Scientist: The target is an alphaproteobacterial protein with a lysozyme inhibitor LprI-like N-terminal domain: MKRLALIALLPVAAFADPSTECSIGLGSQVEIADCVAETEEKANAAMEIMLGFARSSAQELDEITGREVALPALEASQTAWQTYRDAQCDSVGAGFGGGSGTGIAIRSCRVELTRARTKEIEDQIN

The starting nanobody is: EVQLVESGGGLVQPGGSLRLSCAASGFTISDDLMSWVRQAPGKGLEWIGRINKKGNLKYNPSLESLVTISRDNSKNTLYLQMNSLRAEDTATYYCARFGDDEDSGAAYFLYWGQGTTVTVSS

Where do they meet?

Colleague: Mostly on the target's helices, along Ala45 to Ser57 and Arg115 to Glu122. Target Ala46, Ile49, Met50 and Phe53 offer a hydrophobic surface, covered by the binder's CDR loops and its framework residues Val37 and Trp47. Numbering is sequential along each chain, with no antibody scheme. All structures and effects here come from comparing computed models, not from measurement.

Scientist: Call the best design so far the template. What does the binder mutation Ala107Lys in CDR3 do?

Colleague: Computed binding goes down. Alanine rests against target Arg115, whereas the lysine candidate cannot be placed reliably. A long, positive side chain may be unwelcome beside that arginine.

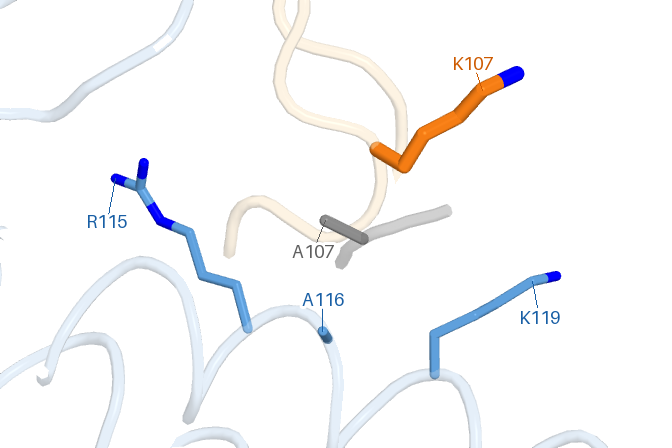
Ala107Lys is laid onto the earlier pose, with the old side chain gray, the new one orange, and target Arg115, Ala116 and Lys119 blue. Throughout, dashed lines are the polar contacts of just the one model drawn; the discussion ignores those that don't recur across predictions.

Scientist: And Leu110Met, in the same loop?

Colleague: The predicted effect is positive, and this becomes the template. Methionine keeps leucine's contacts with target Ala45 and Ala46 and also reaches Ile49, so a flexible, unbranched chain seems to suit this hydrophobic surface. The binder shifts too: its Leu33 and Phe98 meet target Phe53, while Leu33 leaves target Glu122 and binder Pro61 leaves target Ser56.

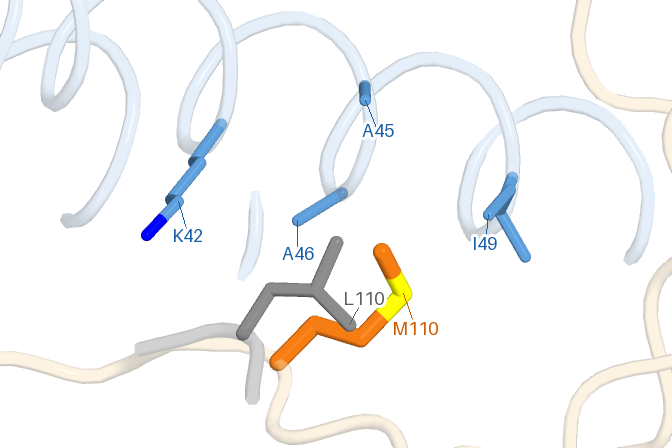
Leu110Met is shown with target Ala45, Ala46 and Ile49.

Scientist: What happens with Met110Trp?

Colleague: Computed binding drops sharply. Methionine lies along target Ala45, Ala46 and Ile49, but tryptophan gives no dependable arrangement. Alanines let a partner come close to the helix backbone, which may leave little room for a rigid double ring.

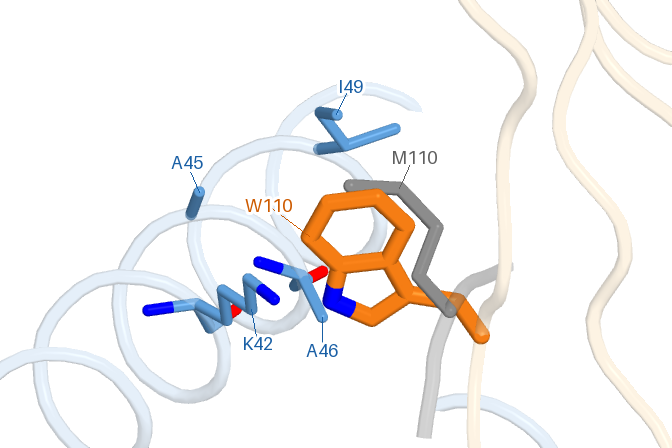
Met110Trp is overlaid on the earlier pose beside target Ala45, Ala46 and Ile49.

Scientist: How does Tyr108Asp in CDR3 fare?

Colleague: Its predicted effect is strongly negative. Tyrosine spans target Met50, Thr118, Lys119 and Glu122, and with aspartate the binder's placement is uncertain. The short acid probably loses that broad packing while bringing a negative charge near Glu122.

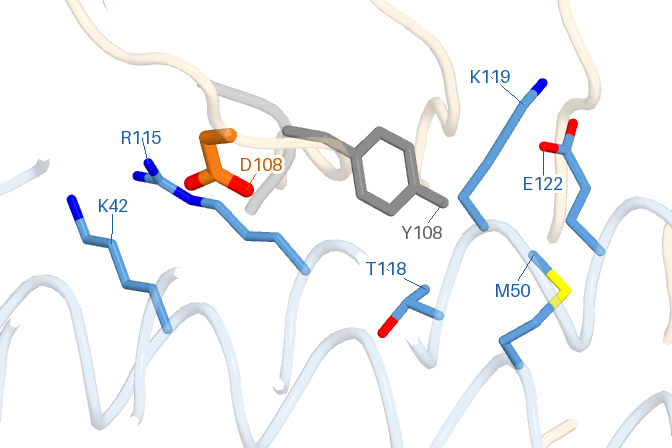
Tyr108Asp appears with target Met50, Thr118, Lys119 and Glu122.

Scientist: What about Phe98Trp, at the start of CDR3?

Colleague: Computed binding goes far down. Phenylalanine sits among target Ala46, Ile49, Met50 and Phe53, in the middle of the hydrophobic patch. No convincing complex emerges with tryptophan, which is also aromatic but may be too large for the space.

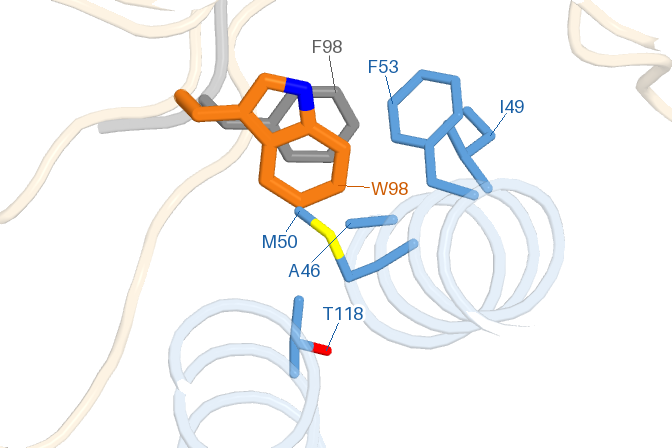
Phe98Trp is drawn among target Ala46, Ile49, Met50 and Phe53.

Scientist: In CDR1, what does Leu33Tyr do?

Colleague: It has a large negative predicted effect. Leucine leans on target Phe53, and the tyrosine candidate has no settled position. Its longer ring and polar hydroxyl could disturb that nonpolar contact.

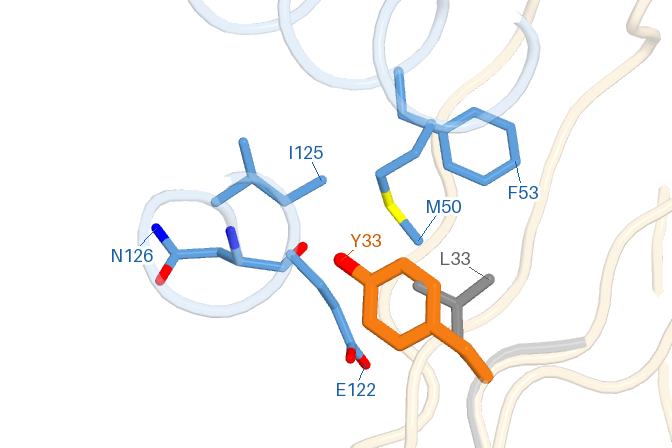
Leu33Tyr is laid onto the earlier pose near target Met50, Phe53 and Glu122.

Scientist: Back in CDR3, how about Met110Tyr?

Colleague: Computed binding falls steeply. Methionine's fit against target Ala45, Ala46 and Ile49 gives way to an unreliable model. Together with the tryptophan result, this suggests that the spot suits an aliphatic chain better than a bulky ring.

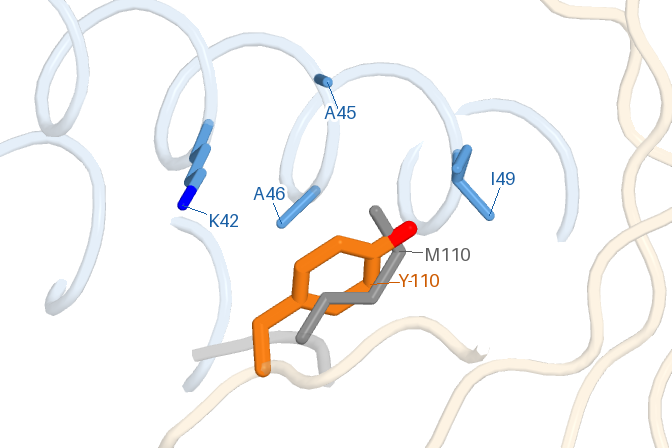
Met110Tyr is superimposed on the earlier pose with target Ala45, Ala46 and Ile49.

Scientist: And Phe98Leu?

Colleague: The predicted effect is heavily negative. With leucine in place of the ring that touches target Ala46, Ile49, Met50 and Phe53, the binder cannot be positioned with confidence. Being hydrophobic is apparently not enough, as leucine lacks the ring's reach and flat face.

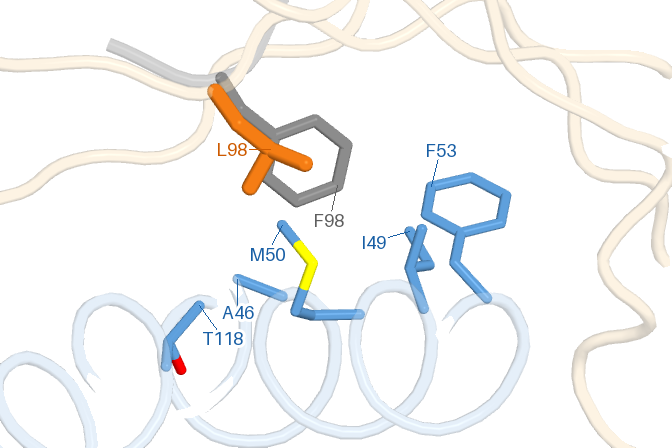
Phe98Leu is shown with target Ala46, Ile49, Met50 and Phe53.

Scientist: What comes of Leu33Ile in CDR1?

Colleague: Computed binding goes down a long way. Leucine contacts target Phe53, while its isomer yields no trustworthy complex. Moving the branch next to the backbone may spoil the fit, though the contacts don't explain so large a loss.

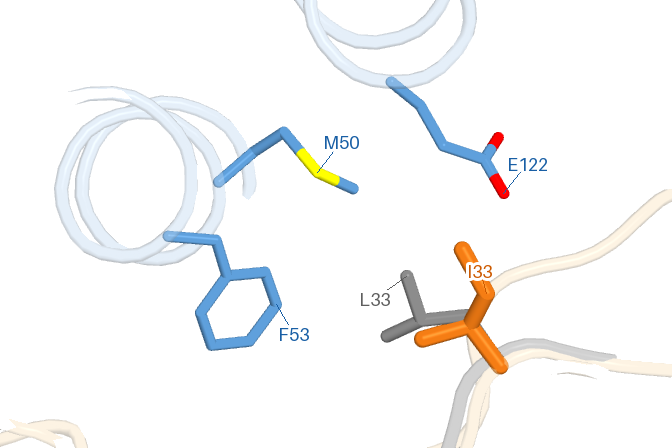
Leu33Ile is overlaid on the earlier pose beside target Met50, Phe53 and Glu122.

Scientist: How does Ala106Ser in CDR3 compare with the template?

Colleague: The predicted effect is negative. Alanine only grazes target Ala16, and serine, with the binder repositioned, just brushes target Ala116 and Lys119. Serine adds a hydroxyl, but such faint contacts give no clear reason for the result.

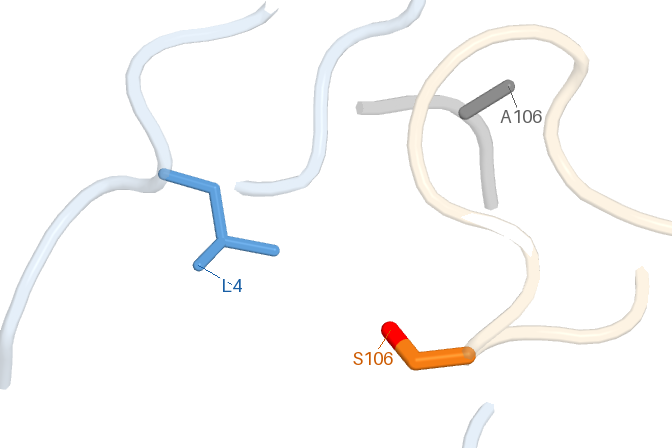
Ala106Ser is shown near target Leu4, with the old binder laid onto the new pose.

Scientist: What about Leu33Phe?

Colleague: There is a large fall in computed binding. One might imagine the ring stacking on target Phe53, where leucine rests, but no reliable arrangement appears. Since phenylalanine has no hydroxyl, ring shape or bulk is the likelier problem for tyrosine too.

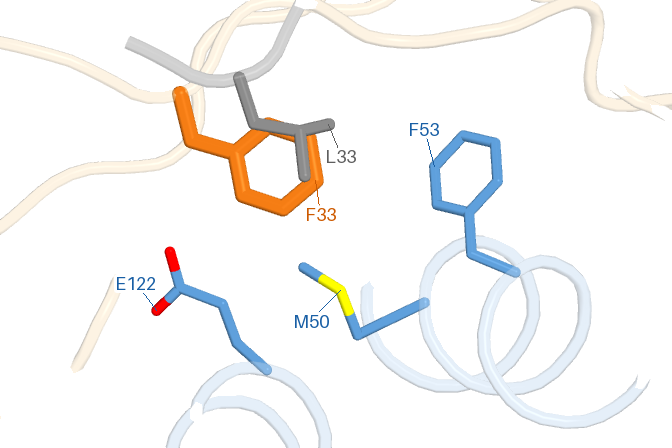
Leu33Phe appears with target Met50, Phe53 and Glu122.

Scientist: And Tyr108Glu in CDR3?

Colleague: The predicted effect is strongly negative. Tyrosine's packing across target Met50, Thr118, Lys119 and Glu122 has no dependable counterpart in this candidate. Glutamate reaches further than aspartate, yet neither acid seems able to replace the ring, even with Lys119 nearby.

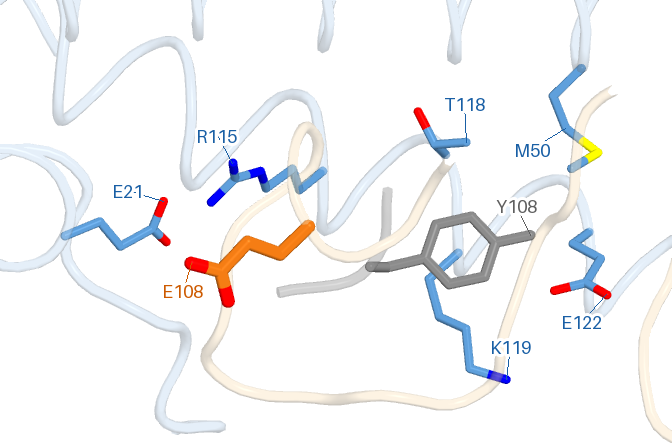
Tyr108Glu is laid onto the earlier pose with target Met50, Thr118, Lys119 and Glu122.

Scientist: In CDR2, what does Lys58Gln do?

Colleague: Computed binding goes up, so the template now carries Gln58 along with Met110. Lysine lies against target Ser56 and forms a salt bridge with Glu60. In a shifted pose, glutamine instead hydrogen-bonds to target Ser57 and the backbone of Phe53, and also packs against Phe53. Its neutral amide can both donate and accept hydrogen bonds, which may be worth more here than the charge pair.

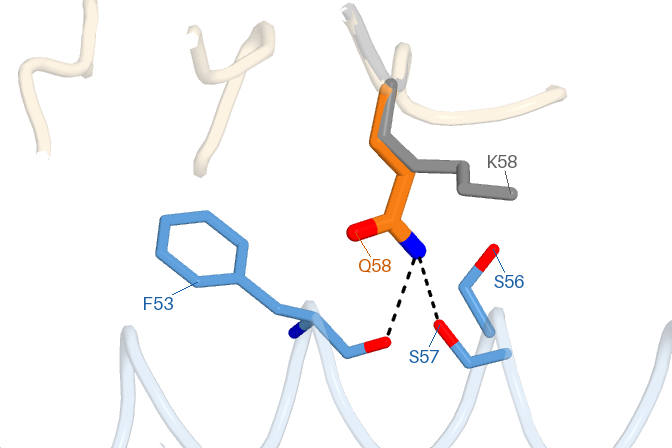
Lys58Gln is shown with target Phe53, Ser56 and Ser57, with the old binder laid onto the new pose.

Scientist: How does Phe98Val fare on that template?

Colleague: Computed binding drops greatly. Phenylalanine still covers target Ala46, Ile49, Met50 and Phe53 in the template, whereas valine leaves the placement unresolved. It is probably too short to fill the space. With both larger and smaller replacements losing, the fit appears specific to phenylalanine.

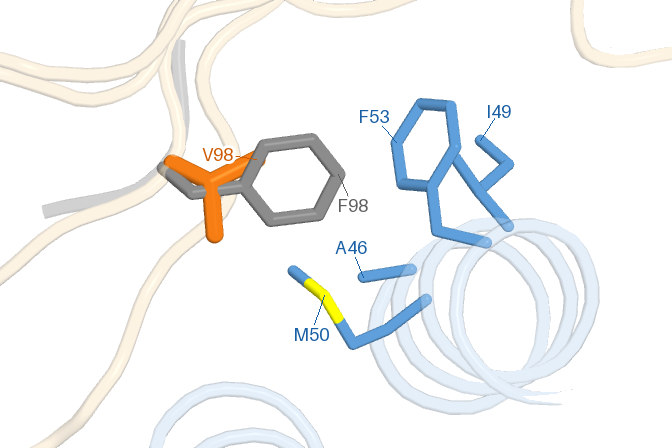
Phe98Val is drawn among target Ala46, Ile49, Met50 and Phe53.

Scientist: What happens with Phe109Arg, further along CDR3?

Colleague: The predicted effect is strongly positive, and this candidate becomes the template. Phenylalanine rests on target Arg115. Arginine keeps that packing and adds a salt bridge to target Glu21, which plausibly outweighs having its positive charge close to Arg115.

Other contacts change as well. Binder Leu33 regains target Glu122, and binder Phe98 trades target Phe53 for Thr118. Binder Tyr108 stops packing against target Glu122, and binder Met110 loses target Ala45. The salt bridge may therefore be only part of the explanation.

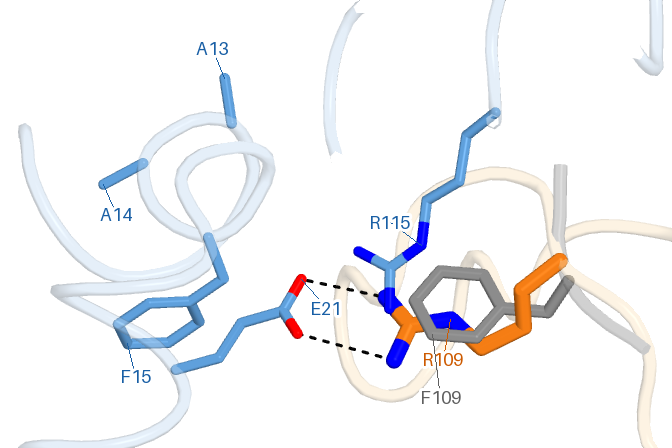
Phe109Arg is shown with target Phe15, Glu21 and Arg115.

Scientist: And Leu33Val in CDR1?

Colleague: Computed binding goes down. Leucine touches target Phe53 and Glu122, but the shorter valine keeps only Glu122. Binder Arg50 picks up target Ile125, while binder Lys53 comes near the like charge of target Lys119. The lost hydrophobic contact and that repulsion could both contribute.

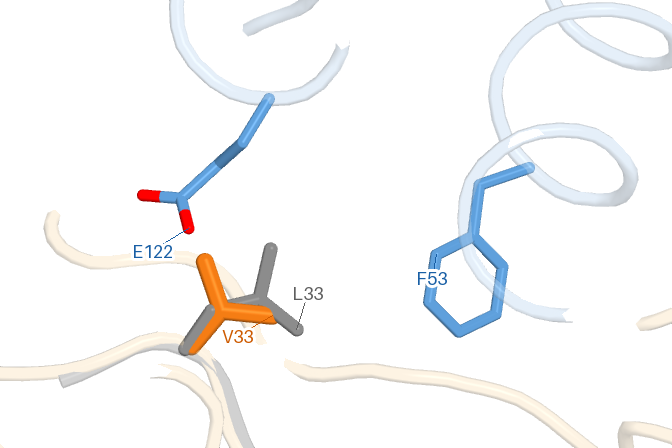
Leu33Val appears with target Phe53 and Glu122.

Scientist: What does Arg50Tyr in CDR2 do?

Colleague: The predicted effect is about neutral, so the template keeps arginine. Both side chains lie against target Phe53, but tyrosine exchanges a hydrogen bond to the backbone of target Asn126 for packing against Ile125. Binder Leu33 gains target Met50, and binder Ser35 and Phe98 gain target Phe53, while binder Gln58 loses its hold on target Phe53 and Ser57. Added packing and lost hydrogen bonds may roughly cancel.

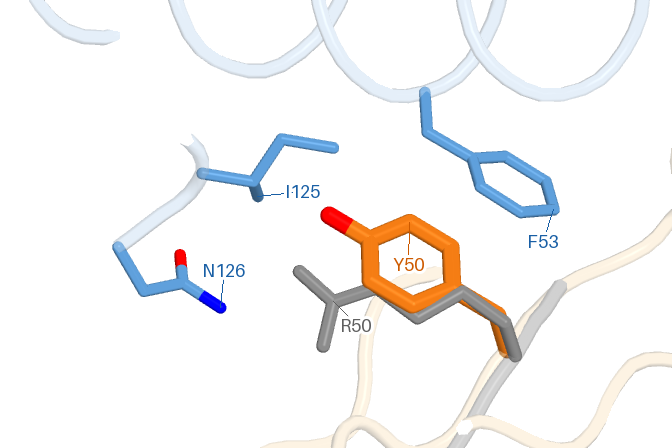
Arg50Tyr is shown with target Phe53, Ile125 and Asn126.

Scientist: Which candidate is best overall?

Colleague: The one combining Leu110Met, Lys58Gln and Phe109Arg. Its computed binding is far above that of the starting design, and its interface is modelled with confidence. Its sequence is: EVQLVESGGGLVQPGGSLRLSCAASGFTISDDLMSWVRQAPGKGLEWIGRINKKGNLQYNPSLESLVTISRDNSKNTLYLQMNSLRAEDTATYYCARFGDDEDSGAAYRMYWGQGTTVTVSS

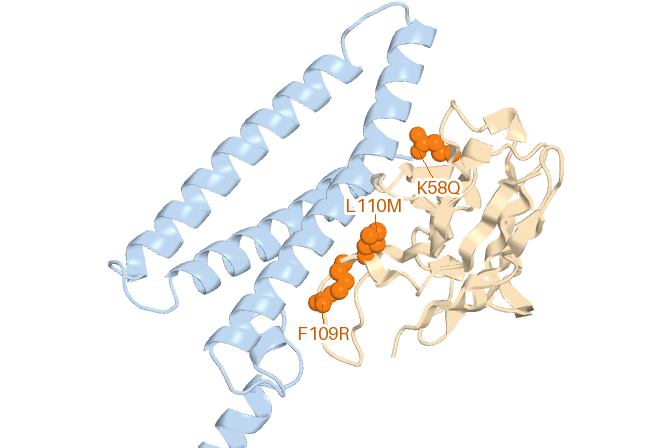
The whole final complex shows the target in pale blue and the binder in pale orange, with side chains that differ from the start as orange spheres.

Scientist: So what does this target want from a binder?

Colleague: The predictions favor a closely fitted hydrophobic centre. Binder Phe98 covers target Ala46, Ile49 and Met50, with a flexible Met110 alongside. Binder Leu33 reaches target Phe53, and binder Tyr108 lies over target Thr118 and Lys119 while hydrogen-bonding to Glu122. Framework Val37 and Trp47 add packing, though no mutation tests them.

Around that centre, they favor polar groups with specific partners: glutamine at binder position 58 for target Ser57 and the Phe53 backbone, and arginine at 109 for target Glu21. Binder position 50 takes arginine or tyrosine about equally well.

On the binder, the predictions argue against bulky rings at 110, acids at 108, larger or smaller side chains at 98, and aromatic or beta-branched ones at 33. They also prefer alanine to serine at 106, and alanine to lysine at 107, beside the target's positive Arg115.